The target is a fibronectin type-III domain-containing protein from Timema.

Target sequence: MGPERVHVVKPVLSILGPRSVAIKWQDTPCADQFSVCWGSWPDKVLYTCHTDTNTNTSLTVTGLQPTTKYTFILTALGSNRERSDPFVFAVLMPRVKTFKSGRT

Starting nanobody, numbered sequentially rather than by an antibody scheme: QVQLQESGGGLVQAGGSLRLSCAASGSTSSIVTVGWYRQAPGKLRELVAAITLGNDFYYADSVKGRFTISRDNAKNTVYLQMNSLKAEDTAVYYCNAKVIRGDRVAQYWGQGTQVTVSS

The predicted pose of the binder on its target:
């Protein structure tokens, strides 16, 4: 490892449905692992976190609630417990569509 | 390790204004959310306003249009501007920071600052 600090770059988001989102991020120098944490906004105390090695740069998050805004936190973890500045973003989950008969 | 210090509380007449400050020190680059909570005697603590590092905002319905949360990153300080204060705003106001710690989120609290609104 050079003198460079671990860091993260803005991830790409794809909302897959009212309860799931795919997050893809770029591997970065000096990162051994990436951590994604999320929690409902504004005041859910508990965050769910997933950490993976730098060979895995995507995560599909499921079990989210429709019409709910979630805060996501992406962090890179380097050697000797080094951590990047976090990248923080929000995702508003869409509603579940209620479809009435459209026989017009 | 994050330390939070509130200031700016005091006694103010109804209809008046106060600005609270929450100065953060320590590992401040790991702070992802700052919130202002308040607790009146005999009541549960409630979230009043919050801001994320990504600039998402929250306001409780009871304070919308009267309170404004803002952040000065150069000073590692979050402010709560409180206008049109009412007697029901009387409480101890606490700053809270949510901090990313590798693969978990922790939270830290300030000591609180008293706001008293007289009629």
């Amino acid at each position: 490892m050079g003198p460079e600090r671990v860091h993260v770059v803005k991830p790409v988001l794809s909302i897959l449905g009212p309860r799931s989102v795919a997050i893809k991020w770029q591997d970065t120098p000096c990162a051994d692992q990436f951590s994604v944490c999320w929690g409902s906004w504004p005041d859910k105390v508990l965050y769910t976190c997933h950490t993976d090695t730098n060979t895995n740069t995507s995560l599909t998050v499921t079990g989210l609630q429709p019409t709910t805004k979630y805060t996501f936190i992406l962090t890179a973890l380097g050697s000797n417990r080094e951590r990047s500045d976090p990248f923080v973003f929000a995702v508003l989950m869409p509603r579940v569509k209620t479809f009435k008969s459209g026989r017009t | 390790q994050v330390q939070l210090q509130e200031s700016g509380g005091g006694l103010v007449q109804a209809g008046g204004s106060l600005r609270l400050s929450c100065a953060a020190s320590g590992s401040t680059s790991s702070i992802v959310t700052v919130g202002w909570y308040r607790q009146a005697p005999g009541k549960l603590r409630e979230l009043v306003a919050a801001i994320t590092l990504g600039n998402d905002f929250y306001y409780a319905d009871s304070v919308k249009g009267r309170f404004t949360i803002s952040r000065d990153n150069a000073k590692n300080t979050v402010y709560l501007q409180m206008n049109s204060l009412k007697a029901e705003d009387t409480a101890v106001y606490y700053c809270n920071a949510k901090v990313i710690r590798g693969d978990r989120v922790a939270q830290y609290w300030g000591q609180g600052t008293q706001v008293t609104v007289s009629s």

All structures and binding outcomes described here are computed, and none has been measured.

The first variant carries D56F+F57I in CDR2, and predicted affinity falls sharply relative to the starting design. The binder's Asp56 lies against target Trp41 and forms a salt bridge with target Lys69. Phenylalanine touches both, along with target Ala90, but cannot pair with the lysine's charge. Position 57 only grazes Trp41 with either side chain, and framework Tyr37 loses its packing against target Asp43. The broken salt bridge is a plausible cause, although this pair does not separate the two mutations.

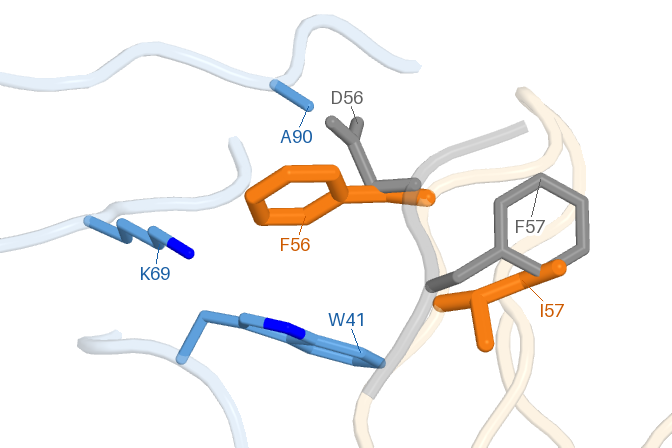
D56F+F57I beside target Trp41, Lys69 and Ala90, with old side chains in gray, new ones in orange and target residues in blue. In every panel, a dashed line is a polar contact in that particular model; only those that persist from model to model count as bonds in the text.

With Y58T, also in CDR2, predicted affinity drops far below that of the starting design, which remains the current lead. The binder's Tyr58 rests against target Trp41 and Pro42, whereas the threonine variant cannot be placed reliably on the target. A short, branched side chain probably cannot replace the broad surface that tyrosine offers these rings.

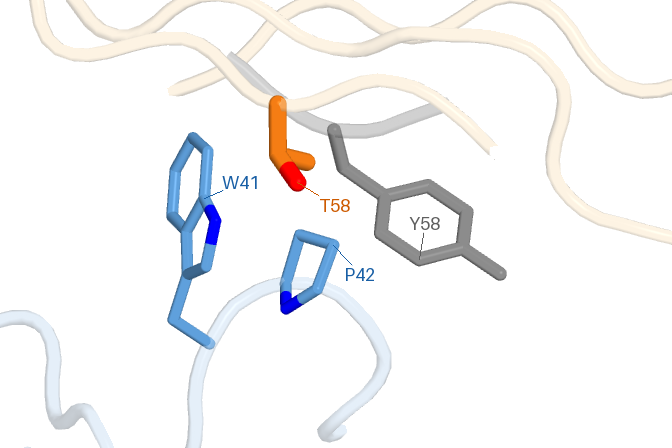
Y58T with target Trp41 and Pro42.

Combining L53P+F57Y brings a steep fall in predicted affinity. Leu53 of CDR2 makes a hydrophobic contact with target Val88, while Phe57 is peripheral. The variant has no dependable bound model. Proline could both shorten that contact and distort the loop, but its effect is not separated from the tyrosine's.

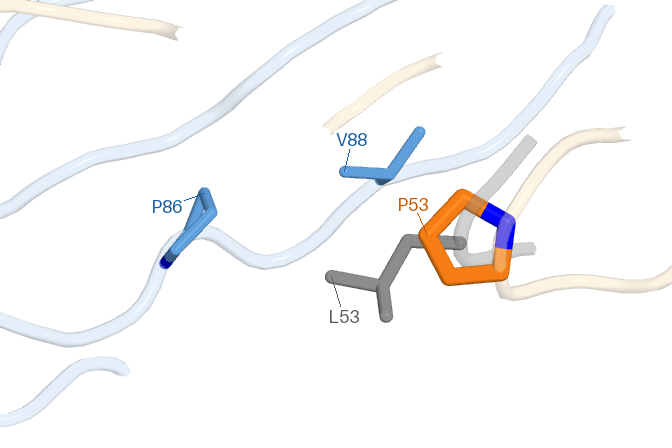
L53P with target Pro86 and Val88.

Predicted affinity also falls heavily for the CDR1 pair S29M+V32Y. The binder's Ser29 merely brushes target Asp85 and Pro86, but Val32 sits against the nonpolar patch of target Ile73, Pro86 and Val88. No convincing complex emerges after the change. Tyrosine may be too bulky for that space, though methionine could contribute too.

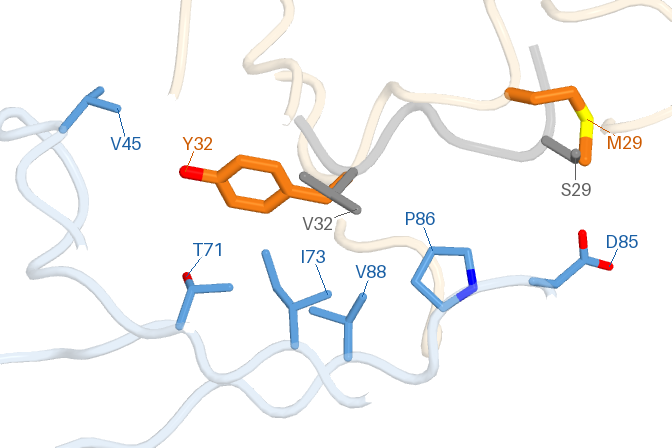
S29M+V32Y with target residues including Ile73, Asp85, Pro86 and Val88.

S29G+A50R likewise causes a large fall in predicted affinity and leaves the binding geometry uncertain. Ala50 of CDR2 lies directly against target Trp41, where a long, charged arginine would probably be hard to accommodate. The glycine removes only a marginal contact, but it might also loosen CDR1.

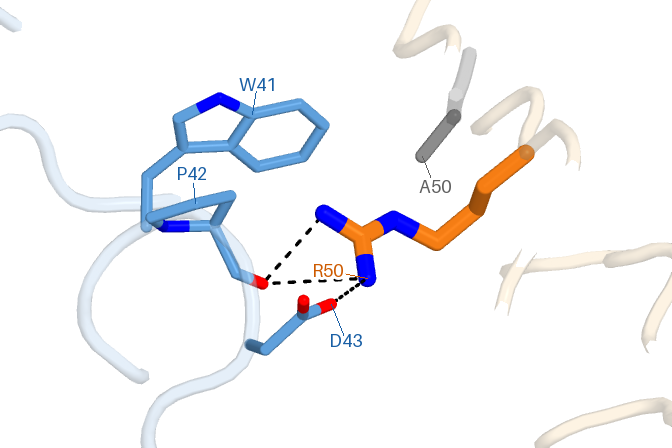
A50R with target Trp41, Pro42 and Asp43.

For T33L+D103T, predicted affinity is again much lower. Thr33 of CDR1 is another neighbor of target Trp41, while Asp103 of CDR3 skims target Ser35, Cys37, Cys49 and Thr51. The variant yields no trustworthy arrangement to inspect, so crowding by leucine and loss of the aspartate's charge both remain possible explanations.

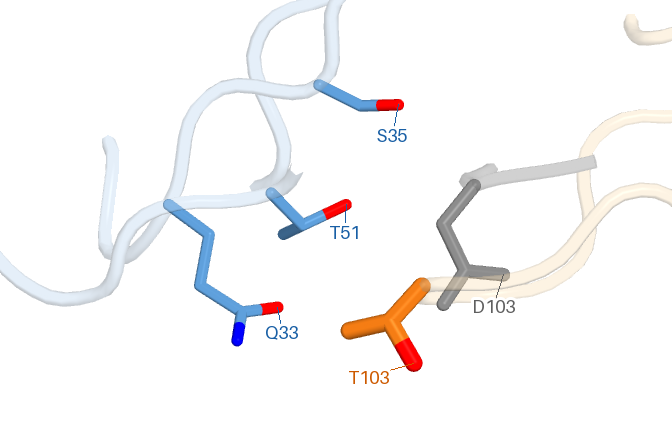
D103T with target Gln33, Ser35 and Thr51.

F57P on its own sends predicted affinity sharply down. Proline, like phenylalanine, hardly meets target Trp41, but the neighboring binder residue Asp56 no longer packs against that ring. Because proline restricts the backbone and lacks an amide hydrogen, the likely problem is the shape of CDR2.

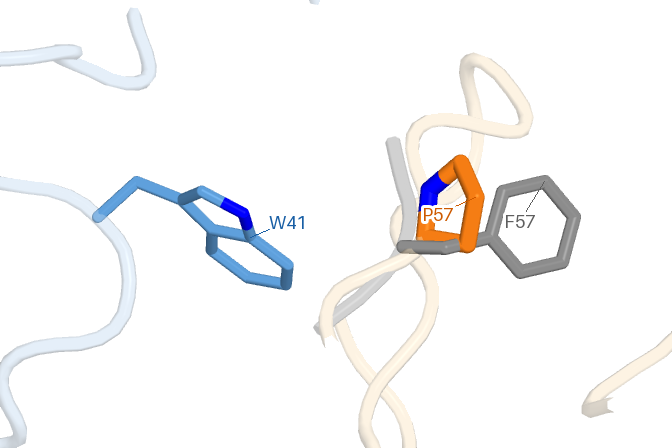
F57P with target Trp41.

Under L53F, predicted affinity falls, though less severely. The larger ring makes only glancing contact with target Val88, against which leucine fits closely. The binder also loses the packing of Asp56 on target Trp41, and both the hydrogen bond and the packing between its Tyr37 and target Asp43. These changes suggest that the extra bulk shifts how the nanobody sits.

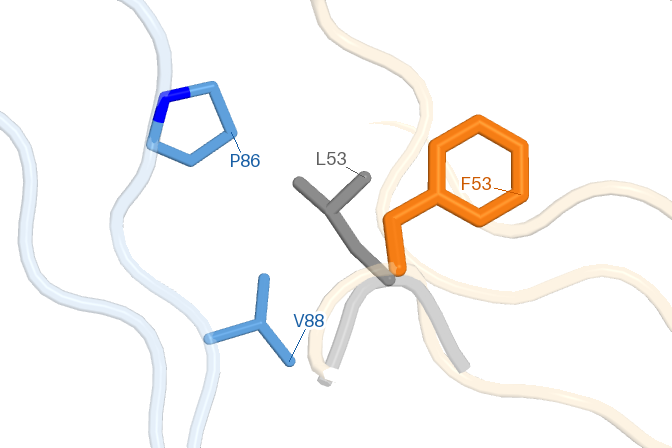
L53F with target Pro86 and Val88.

The CDR3 mutation I100V raises predicted affinity, and this variant becomes the current lead. Isoleucine contacts target Cys37, Ile73 and Pro86. Valine, shorter by one carbon, gives up Cys37 but keeps the other contacts, and the binder's Leu53 now reaches Pro86. The smaller hydrophobic side chain may let the loops settle more comfortably against the target.

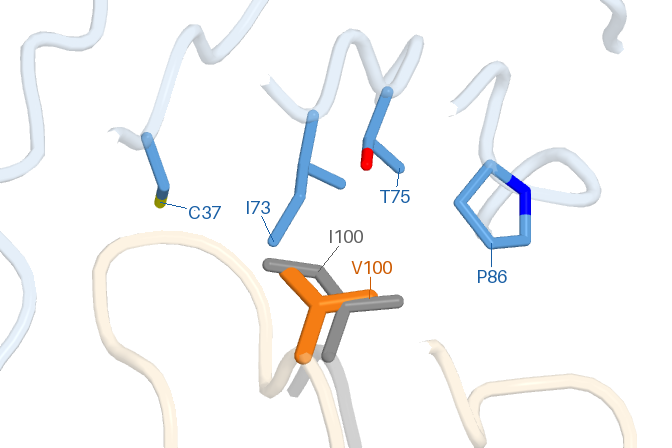
I100V with target Cys37, Ile73, Thr75 and Pro86.

Adding S30G+T52S to that lead makes predicted affinity rise further, and both mutations are carried forward with I100V. Position 30 of CDR1 stays at the fringe of target Pro86, and serine at CDR2 position 52 lies against target Trp41 as threonine does. The binder's Leu53 loses its new contact with Pro86, so the contacts do not explain the gain. Greater backbone freedom or reduced crowding could help, but neither mutation can be credited individually.

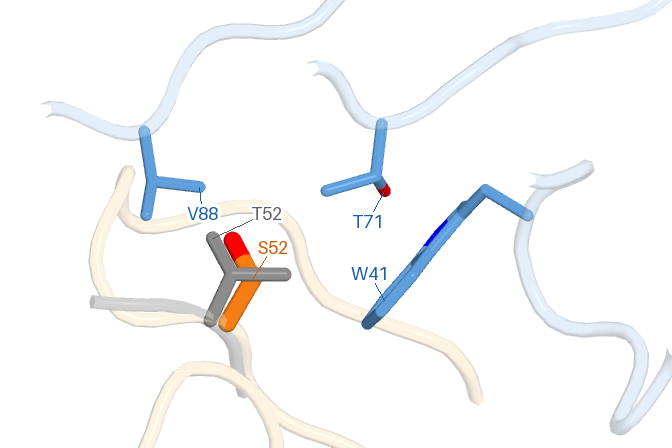
T52S with target Trp41, Thr71 and Val88.

When G102R+Q107E is introduced into CDR3, predicted affinity falls well below the current lead's. The binder's Gly102 forms a backbone hydrogen bond with target Ser35, which arginine preserves while adding contact with target Leu77. Position 107 has no lasting contact in either form, and the binder's Leu53 regains target Pro86. The added contacts leave the loss unexplained.

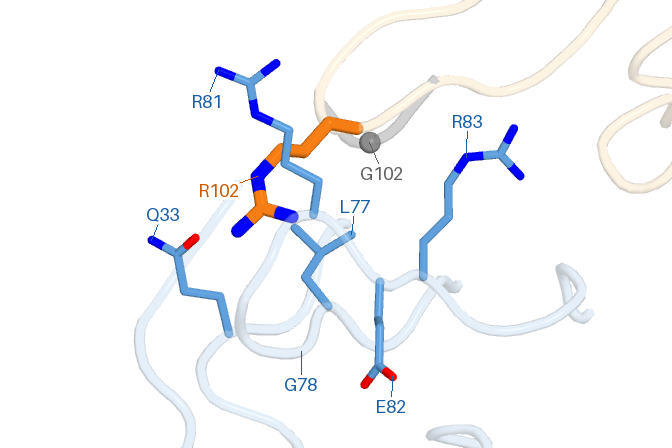
G102R with target residues including Leu77, Arg81, Glu82 and Arg83.

G102R alone is enough to produce a large fall in predicted affinity. Arginine keeps the backbone bond to target Ser35, touches target Leu77 and hydrogen-bonds to target Gln33, while the binder's Val32 loses contact with target Val88. The loop may need a conformation that glycine adopts more easily. Added positive charge may also be unwelcome, since the binder's Arg101 already lies near target Arg83.

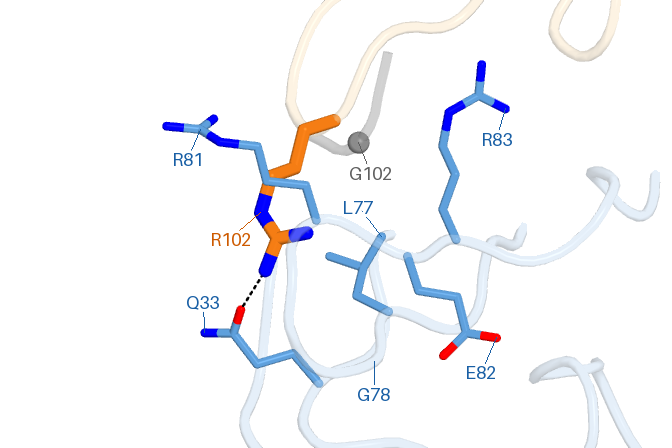
G102R with target residues including Gln33, Leu77, Arg81 and Arg83.

Q107E alone leaves predicted affinity essentially unchanged and is not retained. Neither glutamine nor glutamate engages the target consistently from this position. This supports attributing the preceding pair's loss to the arginine.

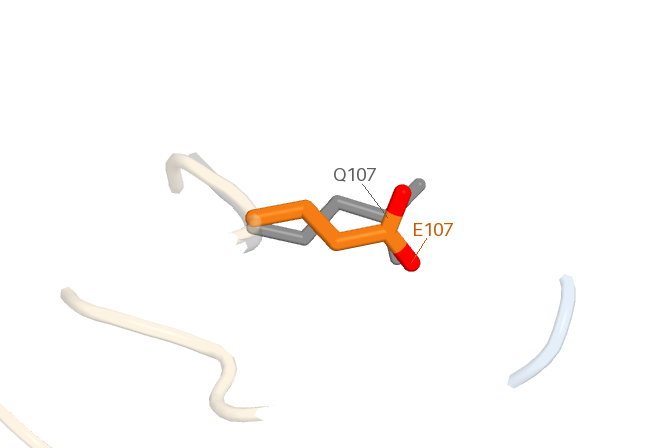
Q107E, with no target residue close enough to be drawn.

A steep drop in predicted affinity follows V32E. The binder's valine covers target Ile73, Pro86 and Val88, and with glutamate no reliable complex is obtained. Burying a carboxylate against this nonpolar patch would strip away its water without supplying a partner, which probably accounts for the result.

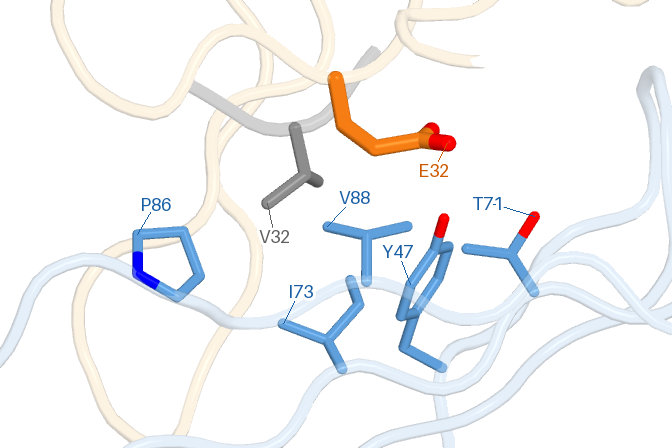
V32E with target residues including Ile73, Pro86 and Val88.

With F57I by itself, predicted affinity holds about level, and the current lead is kept. Either side chain makes only faint contact with target Trp41, so the aromatic ring appears dispensable. The result points to D56F as the damaging mutation in the first variant, although the lead has changed since then.

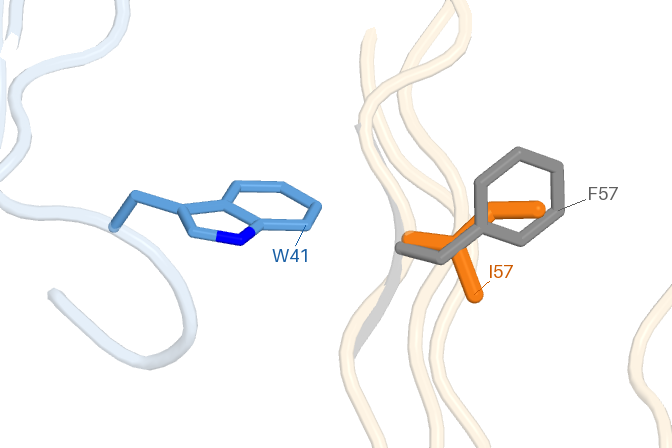
F57I with target Trp41.

The pairing G102R+D103T lowers predicted affinity substantially. Arginine again touches target Leu77, but the backbone bond to target Ser35 disappears, and threonine brushes only target Cys49 and Thr51. Framework Tyr37 gains a hydrogen bond to target Asp43 without rescuing the variant. Since G102R is costly with or without the Ser35 bond, that loss cannot be the whole explanation, and the threonine's own effect is unresolved.

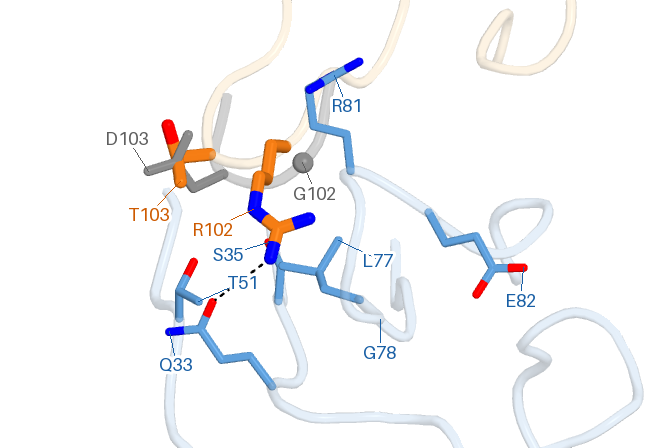
G102R+D103T with target residues including Gln33, Ser35, Thr51 and Leu77.

K98Y makes no appreciable difference to predicted affinity and is not adopted. Lys98 of CDR3 lies along target Tyr47, and tyrosine keeps this contact while extending to target Val45. The position seems to need a surface for packing more than a positive charge.

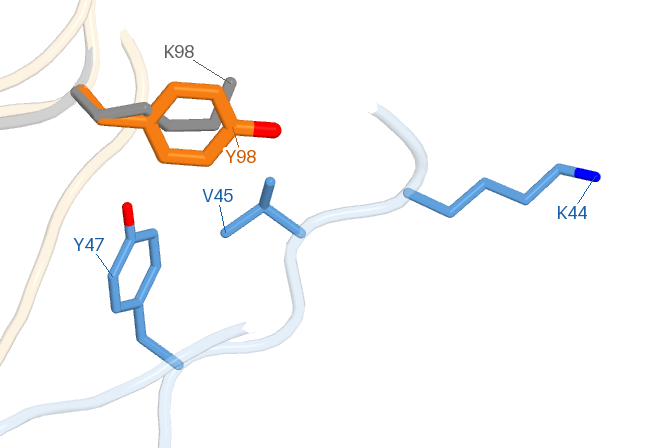
K98Y with target Lys44, Val45 and Tyr47.

The best design overall carries S30G+T52S+I100V. Its modelled interface is confident, and its predicted affinity is far above that of the starting nanobody.

Final sequence: QVQLQESGGGLVQAGGSLRLSCAASGSTSGIVTVGWYRQAPGKLRELVAAISLGNDFYYADSVKGRFTISRDNAKNTVYLQMNSLKAEDTAVYYCNAKVVRGDRVAQYWGQGTQVTVSS

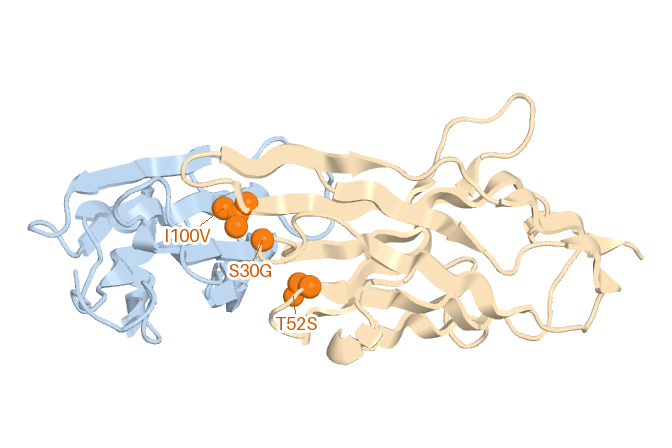
The final complex, with the target in pale blue, the binder in pale orange and side chains that differ from the start as orange spheres.

Taken together, the predictions favor a binder that fits closely around two features of this target. One is the loop bearing Trp41 and Pro42. The binder meets it with small side chains at Thr33, Ala50 and Ser52, an aromatic ring at Tyr58 and framework Leu47, while Asp56 supplies a negative charge for target Lys69. The other is the nonpolar patch of Ile73, Pro86 and Val88, which suits the binder's modest aliphatic side chains at Val32, Leu53 and Val100. Alongside these, the binder's Gly102 hydrogen-bonds through its backbone to target Ser35, Val105 lies against target Cys37 and Tyr47, and either lysine or tyrosine at binder position 98 can cover Tyr47.

Within the binder, the predictions argue against a negative charge at 32, an aromatic ring at 53, proline at 57, threonine at 58 and arginine at 102. Less directly, they discourage losing the acid at 56 or enlarging 32, 33 and 50. Positions 57 and 107 tolerate isoleucine and glutamate, respectively. In this series, gains in predicted affinity come from trimming side chains while preserving the main contacts, and additional contacts are no assurance of a better design.